The target is an Archease domain-containing protein from Thermosipho.

Target sequence: MYREIDHTADIAFEIVNDTFLGLLEDILKIIHDTYKVENINCNIAKVQEYDIKENEDGVFDIVNDWIAAIELGYFPVKIEKDKKYKTTFCSYSKIEGETFKALTYHNLKIEKKANKLSIKVVFDI

Starting antibody Fv, numbered sequentially along each chain: VH: QVQLVQSGAEVKKPGASVKVSCKAFGYSNTWHLIHWVRQAPGQGLEWVGWINMNSGETNYAQKFQGRVTMTRDTSISTAYMELSRLRSDDTAVYYCARSFTQVLVLYIWGQGTMVTVSS VL: DIQMTQSPSSVSASVGDRVTIACRASESIDDELNWYQQRPGKAPQLLIRAASNLLSGVPSRFSGSGSGTDFTLTINSLQPEDFATYYCQQSYTSPVTFGGGTKLEIK

Predicted complex (target, then binder):
């Protein structure tokens, strides 16, 4: 005898921005609005640098790195580009919102139209 | 999900060298630390060192200075640990494990590679 | 280097027992103490980070406490799958260092 069990649903967002950094900043905002993190403490900030290509693999890699860091108690508060991409992480006390298990490759594609970049992102929850 | 997959078991004679590989799957980034940790049969965990996958910078435990070399090939997301002048007390399972560069929590581990040194 | 001293080296217990494992650092590591579980024939797995924070999917019968130099791991109401070896590890500075391990055996 077999039965189907419930499994994690997906959630998707479409993002439009002028720059690749802007796409990452918008994804970071989605994470911030979803996780609803309390008591962010930046007295001892951690930095992770990334040597990525500005493509779907770069988005996949950075965003999944953010998800992993949150599990380790460090919330991404800023993404910036100097010579390389850098995420600043701060500690936090707890999460009141929902969390993502991963960003998937499902339909992950950056499109350029009329000097805008767009991306669809699908998270496992 | 990131996985670390290590090369297969090795049997070596004293005085030889061994090179163990650790390949990352799930994404191709190269900015984390890969730590190497060994465990002799029935013994505890012993840190060997780390390599920064981005810069190639290494840090070795004093005990292994001069005998260990850690390298990486970023094009295939793979770290290597080579241990030279092997002796019987180098018999151990060698694990690779991943951390952030400033958060030294070993949050993903490879399956381990058994290295047996016997005459 | 920061030395980590773990005690006891082994403990025998029964299913349903409460077990406490101690870890002491040679100097203050604030709360940067992590606990790993290693089942026989398997790689270690991260169980607790930052002294007291359980990783996702870790049963609530596990708890950690401490700061500075003295830390404990407590397992309430042992289950058969909990018979494993437990390691503490400081992540405060490089080189990272491990405690000697505590083997939890069925009585």
């Amino acid at each position: 005898m077999y039965r189907e069990i419930d499994h994690t649903a997906d959630i998707a967002f479409e993002i439009v921005n002028d720059t690749f950094l802007g796409l990452l900043e918008d994804i970071l905002k989605i994470i911030h609005d979803t996780y609803k993190v309390e008591n962010i403490n930046c007295n001892i900030a951690k930095v992770q640098e990334y040597d990525i290509k500005e493509n779907e693999d770069g988005v996949f890699d950075i965003v999944n790195d953010w998800i992993a860091a949150i599990e380790l108690g460090y919330f991404p508060v800023k993404i910036e580009k100097d010579k390389k991409y850098k995420t600043t992480f701060c500690s936090y006390s707890k999460i009141e919102g929902e969390t993502f298990k991963a960003l998937t490759y499902h339909n992950l594609k950056i499109e350029k139209k009329a000097n805008k970049l767009s991306i669809k992102v699908v998270f496992d929850i | 999900q990131v996985q670390l997959v290590q090369s297969g078991a090795e049997v070596k004679k004293p005085g030889a060298s061994v090179k163990v590989s650790c390949k990352a799957f799930g994404y191709s980034n190269t900015w984390h630390l890969i730590h190497w940790v060994r465990q002799a049969p029935g013994q505890g965990l012993e840190w060997v060192g780390w390599i920064n996958m981005n810069s190639g910078e290494t840090n070795y435990a004093q005990k292994f200075q001069g005998r260990v070399t850690m390298t990486r090939d970023t094009s295939i997301s793979t770290a290597y640990m080579e241990l030279s002048r092997l002796r019987s007390d180098d018999t151990a399972v060698y694990y690779c494990a991943r951390s952030f560069t400033q958060v030294l929590v070993l949050y993903i581990w490879g399956q381990g590679t058994m290295v047996t040194v016997s005459s | 280097d920061i030395q980590m001293t773990q005690s006891p080296s082994s403990v025998s217990a029964s299913v349903g027992d409460r077990v406490t494992i101690a870890c002491r650092a040679s100097e203050s590591i604030d709360d940067e103490l992590n606990w790993y579980q290693q089942r026989p024939g398997k790689a270690p797995q991260l169980l607790i980070r930052a002294a007291s924070n359980l990783l996702s999917g870790v049963p609530s019968r596990f708890s950690g406490s401490g700061s500075g130099t003295d830390f404990t791991l407590t397992i309430n109401s042992l289950q058969p799958e909990d018979f494993a070896t437990y390691y503490c590890q400081q992540s405060y500075t490089s080189p990272v260092t491990f405690g000697g391990g505590t083997k939890l055996e069925i009585k």

All structures and binding outcomes here are computed predictions, untested by experiment.

## Variant 1

Heavy-chain asparagine 29 goes to arginine and threonine 101 to tyrosine. The asparagine has no steady partner, while the threonine hydrogen-bonds to target Gln48 through backbone and side chain. Predicted affinity falls sharply against the starting design, our first reference. No reliable pose emerges, so neither substitution can be singled out.

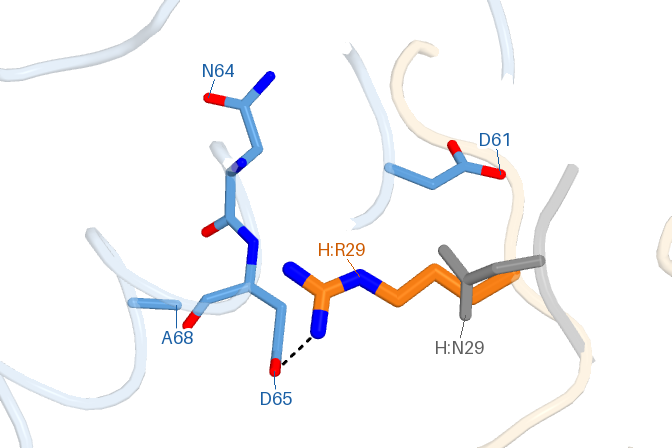
Heavy-chain asparagine 29 (gray) to arginine (orange), with target Asp61, Asn64 and Asp65 in blue. Dashes in these pictures mark polar contacts in a single prediction; the discussion ignores those that don't recur across predictions.

## Variant 2

The substitutions are heavy-chain histidine 32 to phenylalanine and tyrosine 107 to glutamine. The histidine hydrogen-bonds to target Asp65, and the tyrosine rests on target Leu72. This variant scores far below the reference. It cannot be placed with confidence, though losing both a hydrogen-bond donor and a packing ring is a plausible cause.

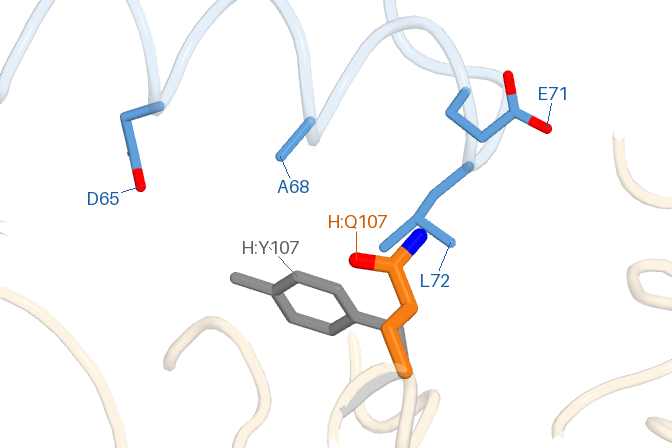
Heavy-chain tyrosine 107 to glutamine, overlaid on the reference pose, with target Glu71 and Leu72.

## Variant 3

Heavy-chain threonine 101 to valine and valine 103 to isoleucine accompany light-chain arginine 49 to tyrosine. In CDR-H3, the threonine bonds to target Gln48 and the valine touches target Lys46 and Tyr74. The framework arginine bonds to the target backbone at Glu71 and Leu72.

Predicted affinity rises, and this becomes the reference. Heavy-chain Val101 keeps only its backbone bond, and Ile103 keeps the same partners. Light-chain Tyr49 retains the bond to target Glu71 and lies along Glu71 to Gly73. Light-chain Glu32 gains a salt bridge to target Lys46, while light-chain Leu55 and Ser56 disengage. The bridge and broader packing may explain the gain, but no substitution is isolated.

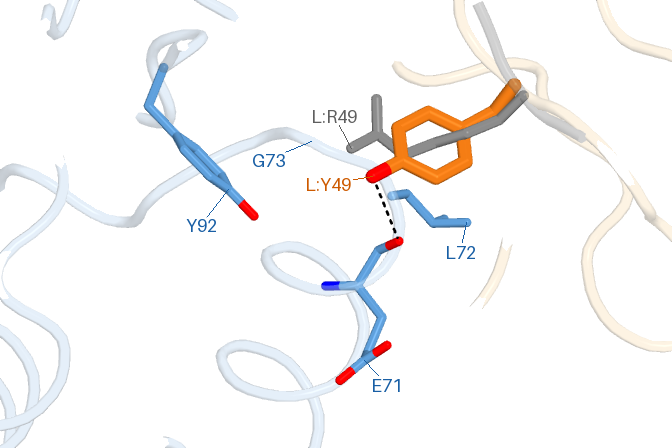
Light-chain arginine 49 to tyrosine, with target Glu71, Leu72 and Gly73.

## Variant 4

Heavy-chain serine 28 goes to threonine and phenylalanine 100 to leucine. The serine grazes target Asp61, whereas the ring sits against target Gln48 and the helical Asp65, Ala68, Ala69 and Leu72. The result is a much poorer predicted binder. Threonine finds no steady partner, leucine misses target Gln48 and Asp65, and heavy-chain Trp31 and His32 lose their hydrogen bonds. Leucine probably underfills the space between helix and strand.

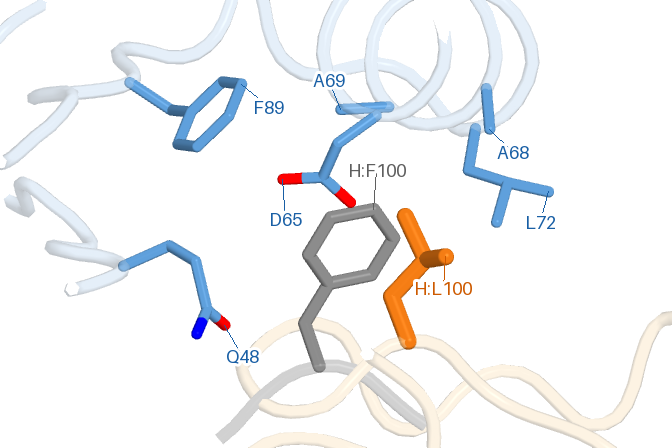
Heavy-chain phenylalanine 100 to leucine, with target Gln48, Asp65, Ala68 and Leu72.

## Variant 5

In CDR-H1, heavy-chain serine 28, beside target Asp61, and heavy-chain histidine 32, bonded to target Asp65, both change to tyrosine. Predicted affinity falls. Neither tyrosine makes a lasting contact, and heavy-chain Trp31 shifts from target Ile52 and Asp61 toward Asp51. The longer ring likely cannot reproduce histidine's bonding geometry.

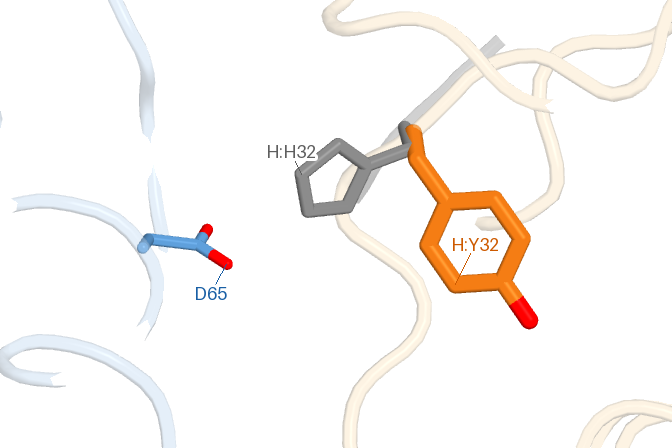
Heavy-chain histidine 32 to tyrosine, with target Asp65.

## Variant 6

Heavy-chain serine 28 to lysine is paired with light-chain aspartate 30 to leucine. The serine skims target Asp61, and the aspartate has no steady contact. Predicted affinity is about unchanged, so the reference stays. Lysine bonds to target Asp61 through its backbone, and leucine just brushes target Ile44, suggesting that both side chains are peripheral.

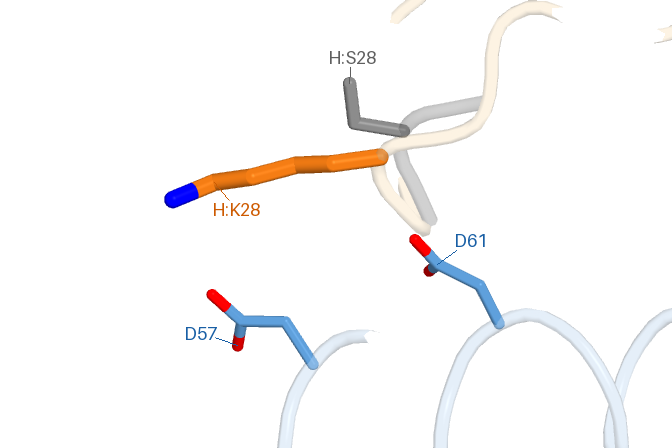
Heavy-chain serine 28 to lysine, with target Asp57 and Asp61.

## Variant 7

Heavy-chain valine 101 goes to histidine and glutamine 102 to phenylalanine. The valine's backbone bonds to target Gln48, while the glutamine lies on target Lys46 and Val47, bonding to the latter's backbone. The variant scores about level with the reference and is not kept. Histidine takes over the bond to target Val47, and phenylalanine meets target Lys46 and Phe89. This may offset the losses, which include the light-chain Glu32 salt bridge.

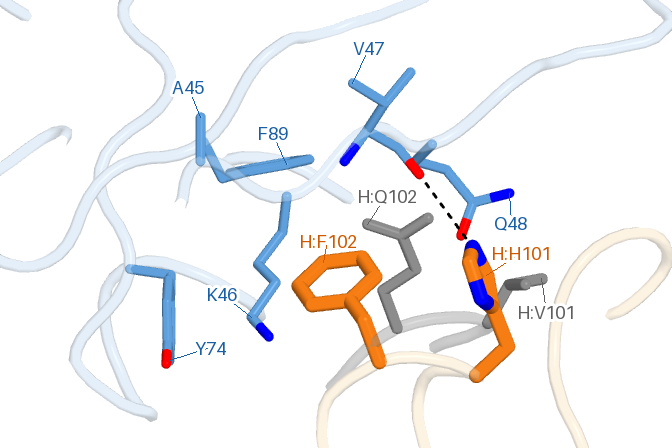
Heavy-chain valine 101 to histidine and glutamine 102 to phenylalanine, with target Lys46, Val47 and Phe89.

## Variant 8

Heavy-chain tyrosines 27 and 107 both change to phenylalanine. The first covers target Phe60, Asp61, Asn64 and Asp65, and the second touches target Leu72. Predicted affinity falls steeply. Heavy-chain Phe107 holds its contact, but Phe27 comes away, and heavy-chain His32 and Val101 lose their hydrogen bonds. That points toward position 27, although the two hydroxyls are removed together.

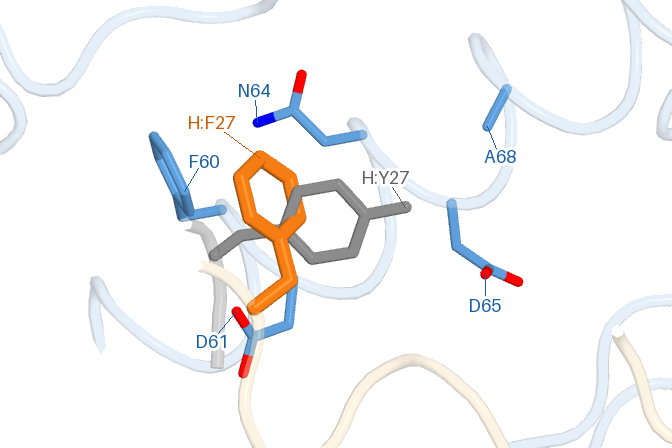
Heavy-chain tyrosine 27 to phenylalanine, with target Phe60, Asp61, Asn64 and Asp65.

## Variant 9

Heavy-chain serine 28 to histidine and phenylalanine 100 to valine join light-chain tyrosine 49 to phenylalanine. The old residues respectively graze target Asp61, bridge the target's helix and strand, and cover target Glu71 to Gly73. The combination scores far below the reference. Histidine only skims target Phe60, valine reaches just target Ala68 and Leu72, and light-chain Phe49 loses its hydrogen bond. The bonds from heavy-chain Trp31 and His32 vanish as in variant 4, again implicating a smaller side chain at position 100.

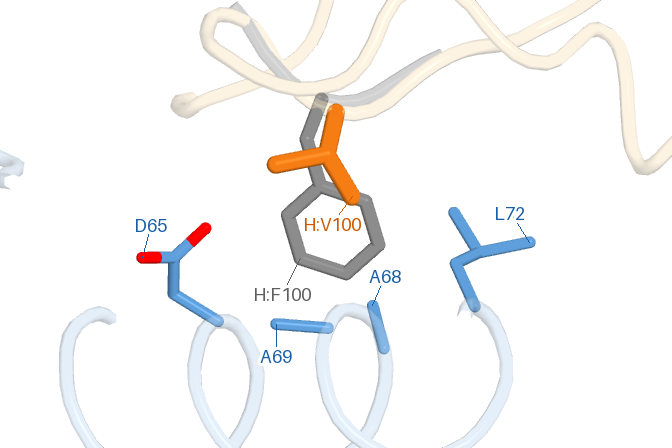
Heavy-chain phenylalanine 100 to valine, the reference overlaid on the new pose, with target Ala68 and Leu72.

## Variant 10

Heavy-chain tryptophan 31 goes to asparagine, histidine 32 to serine and glutamine 102 to phenylalanine. On the target, the tryptophan touches Gln48, Tyr50, Ile52 and Asp61, the histidine bonds to Asp65, and the glutamine bonds to Val47. This is a poorer predicted binder. Phenylalanine spreads over target Lys46, Gln48, Tyr74 and Phe89, but asparagine touches only Gln48 and serine has no steady partner. The added packing apparently cannot repay the lost polar contacts, including the light-chain Glu32 salt bridge.

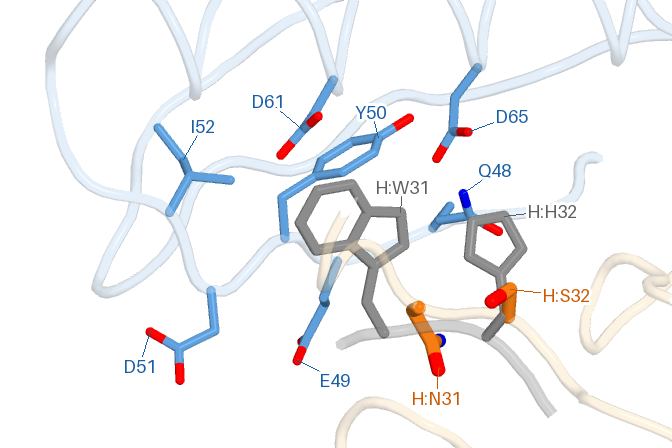
Heavy-chain tryptophan 31 to asparagine and histidine 32 to serine, with target Gln48, Tyr50 and Asp65.

## Variant 11

Heavy-chain tryptophan 31 to asparagine now comes with valine 101 to threonine. Both old residues bond to target Gln48 through their backbones, and the indole also covers target Tyr50, Ile52 and Asp61. The variant scores above the reference and replaces it.

Both backbone bonds survive, and threonine adds bonds to target Gln48 and the Val47 backbone. Heavy-chain Ser28 and Asn29 now bond to target Asp61. The hydroxyl seems to suit this polar strand, and the smaller asparagine may let CDR-H1 settle differently. Variant 10's loss therefore need not come from removing tryptophan.

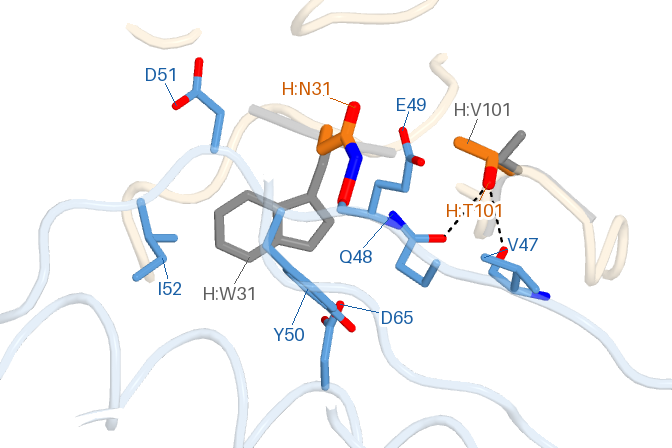
Heavy-chain tryptophan 31 to asparagine and valine 101 to threonine, with target Val47, Gln48 and Tyr50.

## Variant 12

Heavy-chain arginine 98 and threonine 101 both go to serine, and light-chain tyrosine 49 to arginine. On the target, the old residues respectively salt-bridge Asp65, bond to Val47 and Gln48, and cover Glu71 to Gly73. Predicted affinity falls. Heavy-chain Ser98 makes no steady contact, and Ser101 drops the side-chain bond to target Gln48. Light-chain Arg49 still bonds to target Glu71 but lies only against Leu72. Removing the charge partner of target Asp65 is a likely cost.

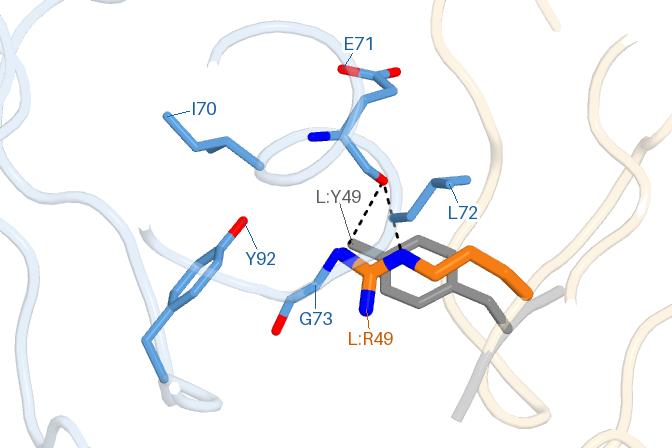
Light-chain tyrosine 49 to arginine, with target Glu71, Leu72 and Gly73.

## Variant 13

Heavy-chain asparagine 31, backbone-bonded to target Gln48, changes to lysine, and light-chain glutamate 32, paired with target Lys46, to aspartate. A far poorer predicted binder results. The new lysine keeps the backbone bond and touches target Tyr50, but heavy-chain Ser28 and Asn29 release target Asp61. Aspartate loses the salt bridge, probably because it is one methylene shorter. Either change could be responsible.

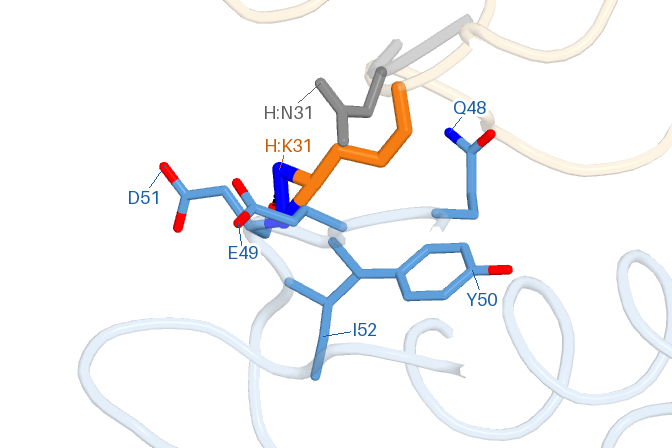
Heavy-chain asparagine 31 to lysine, with target Gln48 and Tyr50.

## Variant 14

Heavy-chain phenylalanine 100 goes to valine and threonine 101 to serine. The ring spans target Gln48 and the helix, while the threonine bonds to target Val47 and Gln48. Predicted affinity falls a long way. There is no trustworthy pose to inspect, but the result fits the other losses seen when this ring is replaced.

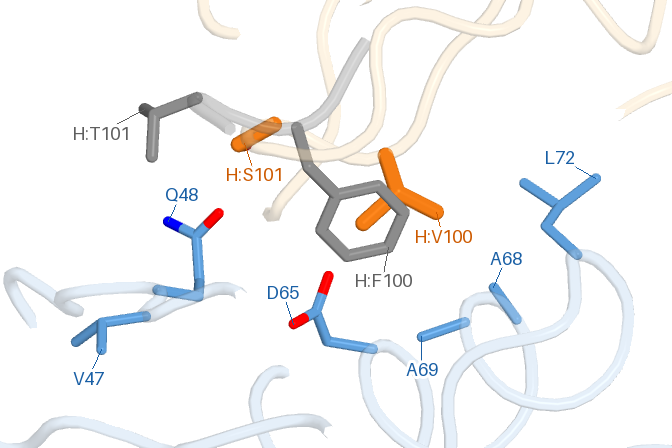
Heavy-chain phenylalanine 100 to valine and threonine 101 to serine, with target Gln48, Ala68 and Leu72.

## Variant 15

Heavy-chain tyrosine 27 goes to methionine and light-chain tyrosine 49 to arginine. The first now touches target Asn64 and bonds to Asp65, and the second covers target Glu71 to Gly73. The variant is a better predicted binder, and both substitutions are kept.

Methionine lies across target Phe60, Asp61 and Asn64. Arginine bonds to the target Glu71 backbone and rests on Leu72. Light-chain Ser56 gains a bond to target Glu71, and heavy-chain Asn31 one to the target Asp51 backbone. Flexible methionine may fit the helix better than a ring does, though its share cannot be separated from the arginine's.

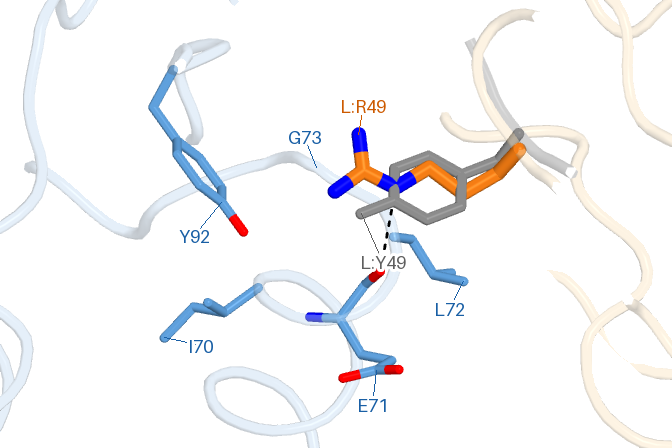
Light-chain tyrosine 49 to arginine, beside target Glu71, Leu72 and Gly73.

## What the target favors

Variant 15 is the best overall, with predicted affinity far above the start. It differs from that design by heavy-chain Met27, Asn31 and Ile103.

Final sequence: VH: QVQLVQSGAEVKKPGASVKVSCKAFGMSNTNHLIHWVRQAPGQGLEWVGWINMNSGETNYAQKFQGRVTMTRDTSISTAYMELSRLRSDDTAVYYCARSFTQILVLYIWGQGTMVTVSS VL: DIQMTQSPSSVSASVGDRVTIACRASESIDDELNWYQQRPGKAPQLLIRAASNLLSGVPSRFSGSGSGTDFTLTINSLQPEDFATYYCQQSYTSPVTFGGGTKLEIK

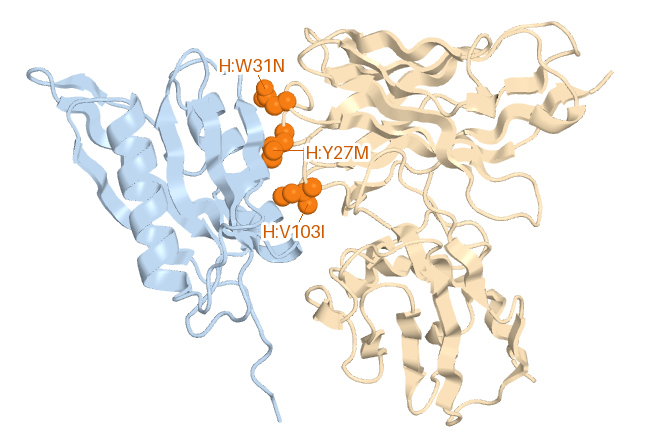
The final complex, with the target pale blue, the binder pale orange and side chains that differ from the start as orange spheres.

The predictions favor an aromatic anchor, heavy-chain Phe100, between target Gln48 and the helix around Ala68. Beside it, they favor heavy-chain His32 and Arg98 as partners for target Asp65, and a light-chain Glu32 long enough to reach target Lys46.

Along the target strand, heavy-chain Asn31, Thr101 and Gln102 supply hydrogen bonds, though the last two positions tolerate some alternatives. Hydrophobic side chains suit the flanks, with heavy-chain Met27 near target Phe60 and heavy-chain Ile103, Val105 and Tyr107 around target Leu72. Light-chain position 49 accepts arginine or tyrosine, both donors to the target Glu71 backbone.

Since substitutions always come in groups, these preferences are inferences. The modelled results argue against shrinking heavy-chain Phe100, placing phenylalanine at heavy-chain position 27, or giving up the polar partners of target Asp65.